Biochemist: The target is a DUF6894 domain-containing protein from Mesorhizobium: MPKFRFEFIEGLLKPAIFADMADRDEAVRQAKLAAKEAMLDGIVGGADPTSWVAKVYDEAGYLVATLGFHDLIAGSENSEQSEEMEEPGVMRSG

The starting binder is a nanobody: QVQLQESGGGLVQAGGSLRLSCTTSGFTSGIKTESWFRQAPGEEREFVGAIIRIFDYTDYADSVKGRFTISRDNAKNTFYLQMNSLKTEDTAVYYCAATKRFFATSEEKYSYWGQGTQVTVSS

How does it sit?

Structural biologist: Every structure and outcome here comes from computation rather than experiment. Numbering runs sequentially along each chain. In the binder's CDR2 loop, Phe55 nestles among target Phe6, Phe8, Ile17, Met21 and Ala34, between strands and helix. Binder Ile54 touches target Gln30, Tyr57 meets target Ile17, and Asp56 forms a backbone-to-backbone hydrogen bond with target Phe18. In CDR3, Phe102 lies against the target's helical Leu33, Ala34 and Glu37, while Arg101 touches target Glu37 and makes a salt bridge with target Asp41.

Biochemist: What happens in the first step, with F55M, Y57I, R101N and F102R?

Structural biologist: The modelled interaction gets far weaker, and no reliable pose emerges. Three contacting rings and the salt-bridging arginine disappear together, so their costs cannot be separated.

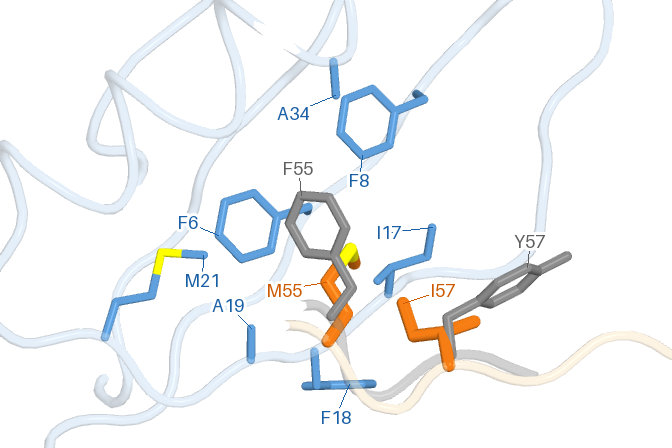
F55M and Y57I overlaid on the earlier pose near target Phe6, Phe8 and Ile17, with old side chains gray, new ones orange and target residues blue. Dashes in these pictures mark polar contacts in a single prediction; only those that persist from model to model count as bonds in the text.

Biochemist: And I52T, I54V, E107P and E108S?

Structural biologist: They leave a much weaker modelled interaction and an uncertain pose. Only Ile54 had a steady contact, with target Gln30. Proline might also distort CDR3, since it restricts the backbone.

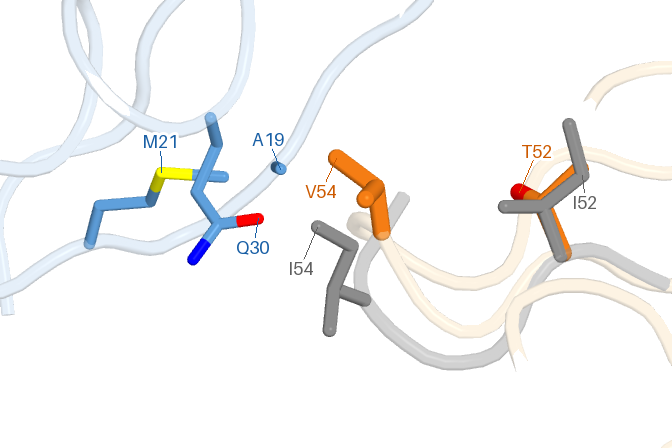
I54V and I52T overlaid on the earlier pose near target Ala19, Met21 and Gln30.

Biochemist: What about K32L, I54V, D56F and Y57M?

Structural biologist: Again the modelled interaction is far weaker. The binder's contacts with target Gln30, Phe18 and Ile17 all involve edited residues, but without a dependable pose their fate is unclear.

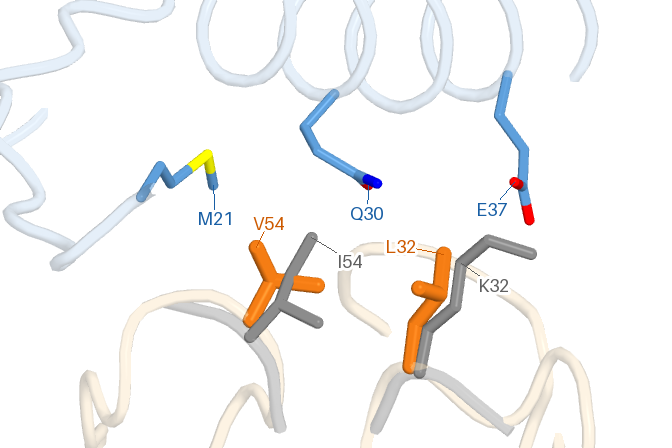
I54V and K32L overlaid on the earlier pose near target Met21, Gln30 and Glu37.

Biochemist: How do K32I, D56I, F102H and F103Y fare?

Structural biologist: The predicted interaction weakens sharply, leaving the placement unresolved. Histidine is more polar than Phe102 and may suit target Leu33 and Ala34 poorly, though the other edits could contribute.

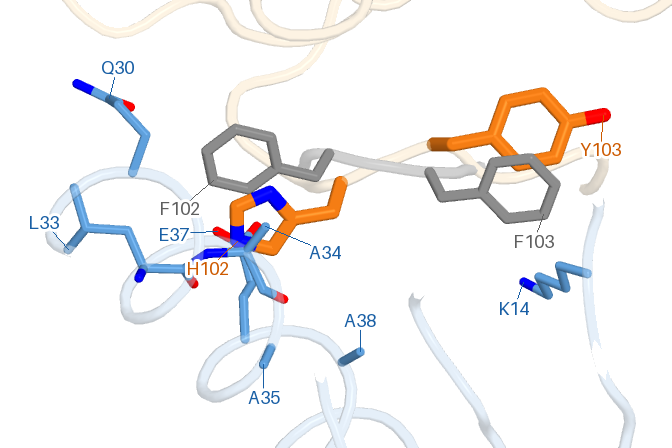
F102H and F103Y overlaid on the earlier pose near target Leu33, Ala34 and Glu37.

Biochemist: And Y57K with R101N?

Structural biologist: That pair makes the modelled interaction far weaker, with no settled pose. Lysine replaces the ring against target Ile17, and short, neutral asparagine cannot form a salt bridge with target Asp41. The start remains the running best.

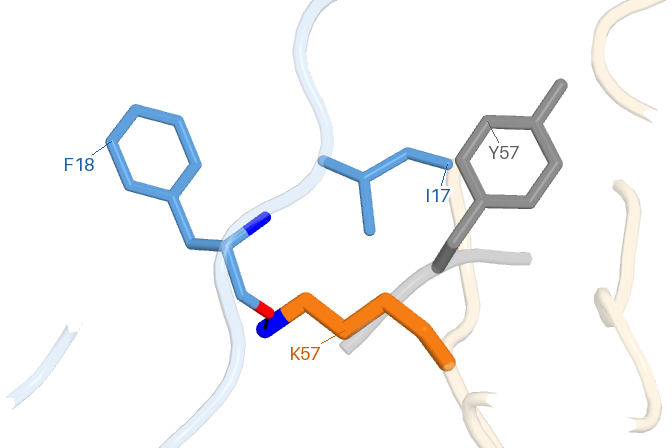
Y57K with target Ile17 and Phe18.

Biochemist: What do D56N and K100E do?

Structural biologist: The modelled interaction gets stronger, and both carry forward. The contacts don't explain it: Asn56 loses the hydrogen bond and packing with target Phe18, and Glu100 loses lysine's glancing contact with target Glu37.

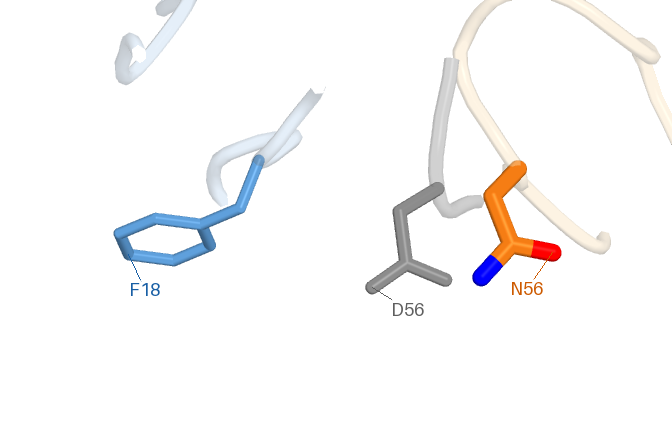
D56N with target Phe18.

Biochemist: What about G30D, I54V, Y57E and Y110F?

Structural biologist: A stronger modelled interaction makes this the running best. Smaller Val54 retains isoleucine's contacts, now target Met21 and Gln30. Glu57 still meets target Ile17, perhaps through its methylene groups, while binder positions 30 and 110 have no steady contact. Elsewhere, binder Phe103 gains packing against target Glu37, and binder Lys109 loses a salt bridge to target Asp41. No single edit can take the credit.

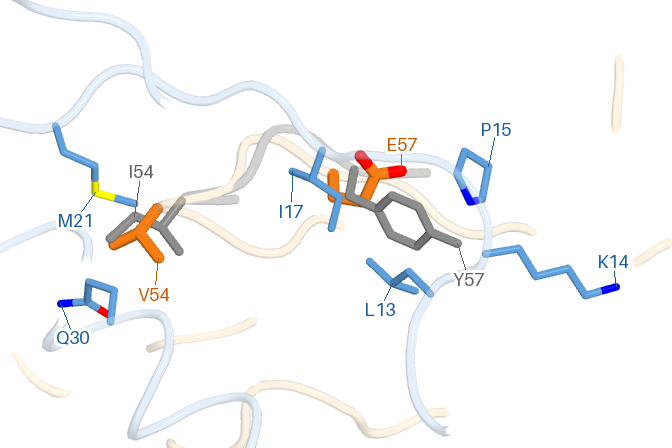
I54V and Y57E with target Ile17, Met21 and Gln30.

Biochemist: And E57W with R101Y?

Structural biologist: The modelled interaction becomes much weaker. Trp57 still touches target Ile17 and Tyr101 target Glu37, but arginine's bridge to target Asp41 goes, as does Phe103's packing against Glu37. Binder Lys109 regains its bridge, apparently without compensating.

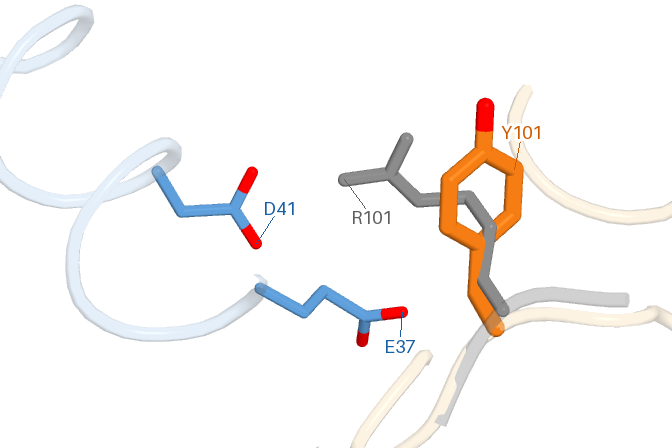
R101Y with target Glu37 and Asp41.

Biochemist: How about F55V, R101F, F102Y and F103L?

Structural biologist: They greatly weaken the modelled interaction, and the pose is unreliable. Valine probably cannot fill Phe55's hydrophobic niche. The step also removes Arg101's charge and alters both rings on the helix, including Phe103, which lies against target Ala34, Glu37 and Ala38 in the running best.

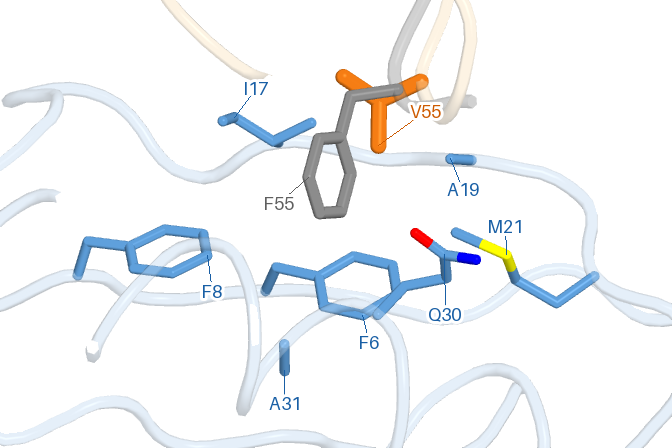
F55V overlaid on the earlier pose near target Phe6, Phe8, Ile17 and Met21.

Biochemist: What comes of V54Q and F103N?

Structural biologist: A far weaker modelled interaction. Gln54 keeps target Gln30 but loses Met21. Asn103 keeps the backbone hydrogen bond to target Glu37 but loses the ring's packing. Binder Arg101 adds a salt bridge to Glu37, which seems a poor exchange for those nonpolar contacts.

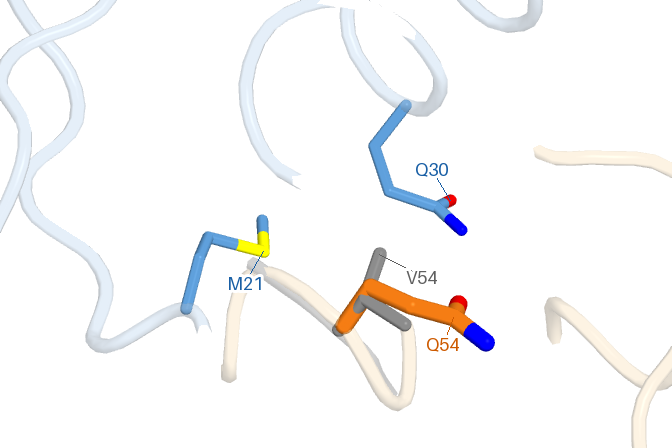
V54Q with target Met21 and Gln30.

Biochemist: And V54K with F102L?

Structural biologist: The predicted interaction gets much weaker, with no trustworthy placement. Lysine would bring charge beside target Met21, and leucine may not match a flat ring's fit against the helix.

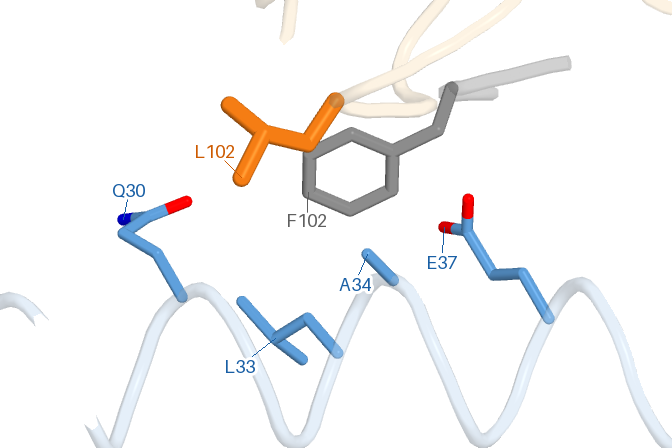
F102L with target Gln30, Leu33, Ala34 and Glu37.

Biochemist: What do F55W and F102V do?

Structural biologist: Together they weaken the modelled interaction greatly and leave the pose in doubt. Tryptophan may crowd the niche around target Phe6 and Ile17, while valine may cover too little of target Leu33 and Ala34.

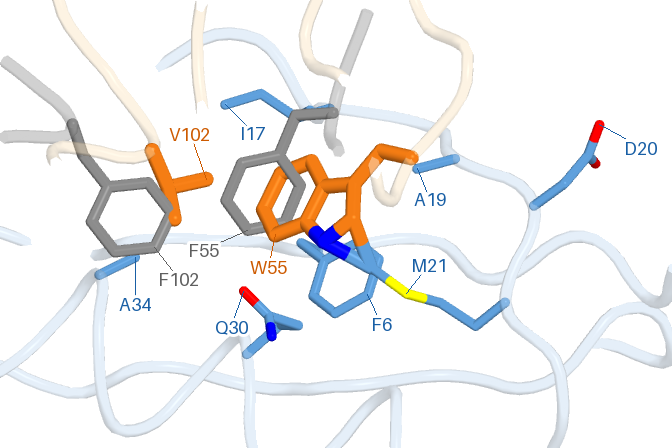
F55W and F102V overlaid on the earlier pose near target Phe6, Ile17, Met21 and Ala34.

Biochemist: How do R53I and S106E fare?

Structural biologist: The modelled interaction grows stronger, so both join the running best. Neither position steadily touches the target before or after. Loop shape or overall charge might matter, but the contacts offer no explanation.

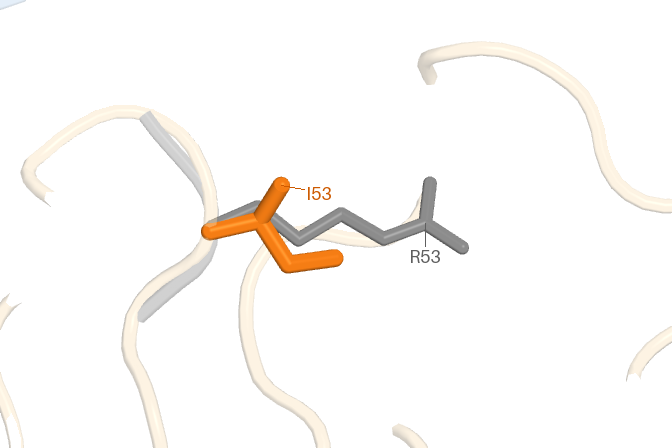
R53I, with no target residue close enough to draw.

Biochemist: And E57L with F102K?

Structural biologist: This step yields a far weaker modelled interaction and no clear pose. Leucine seems compatible with target Ile17, so losing Phe102's ring is the likelier cause, even though lysine could in principle pair with target Glu37.

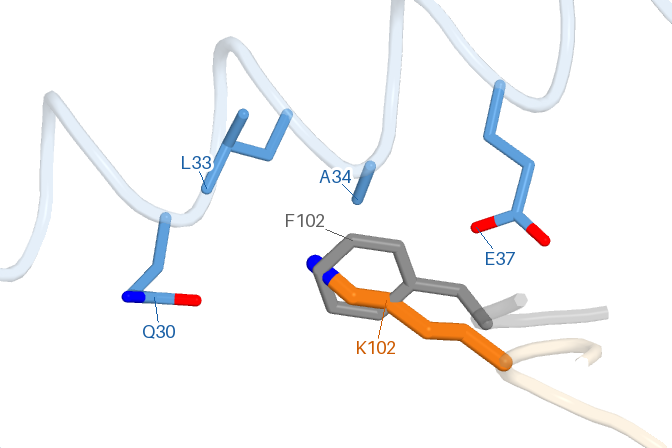
F102K with target Gln30, Leu33, Ala34 and Glu37.

Biochemist: What about D30G, I52V, E107P and E108S?

Structural biologist: The modelled interaction gets weaker. None of these positions has a steady target contact in either design, so the cause may be indirect, such as losing three negative charges or constraining CDR3.

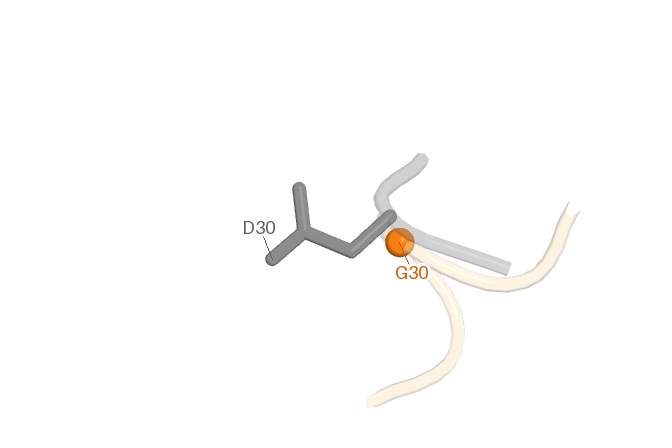
D30G, with no target residue close enough to draw.

Biochemist: And V54N, E100N, F102V and F103K?

Structural biologist: The modelled interaction is much weaker, and the binder cannot be placed reliably. Both rings on the target helix go, and the residue beside target Met21 turns polar, plausibly costing both loops their packing.

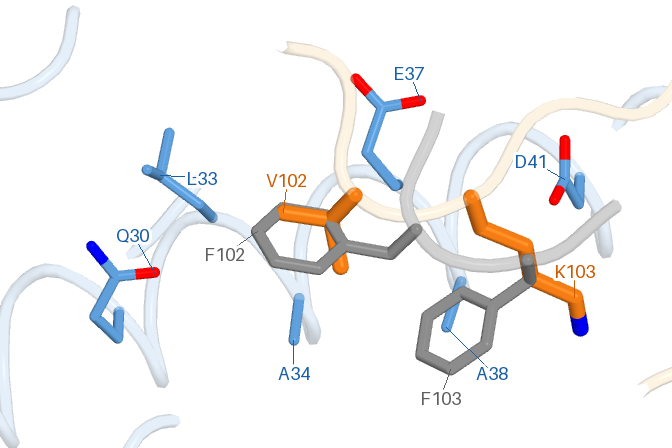
F103K and F102V with target Leu33, Ala34, Glu37 and Ala38.

Biochemist: Which design is best overall?

Structural biologist: The one carrying G30D, R53I, I54V, D56N, Y57E, K100E, S106E and Y110F. Its modelled interaction is far stronger than the start's, and its interface is confidently predicted.

Its sequence is: QVQLQESGGGLVQAGGSLRLSCTTSGFTSDIKTESWFRQAPGEEREFVGAIIIVFNETDYADSVKGRFTISRDNAKNTFYLQMNSLKTEDTAVYYCAATERFFATEEEKFSYWGQGTQVTVSS

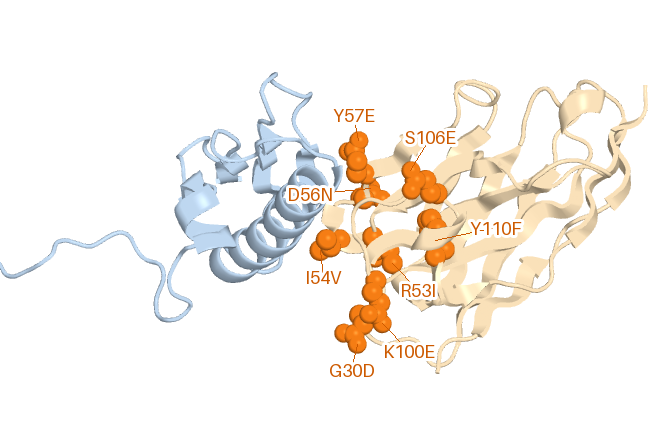
The final complex, with the target pale blue, the binder pale orange and side chains that differ from the start as orange spheres.

Biochemist: What does this target want from a binder?

Structural biologist: The predictions favor binder Phe55 between the target's strands and helix, with Phe102 and Phe103 along that helix, their backbones hydrogen-bonded to target Glu37. They also favor a long, positive Arg101 reaching target Asp41 and a compact nonpolar residue at binder position 54, beside target Met21. Binder position 57 can meet target Ile17 without a ring. Each improving step makes the binder more negative, though charge is never isolated as the cause.

The predictions disfavor replacing those three phenylalanines, even with other hydrophobic residues, neutralizing Arg101, or making position 54 polar. Since every step combines edits, these preferences remain inferences.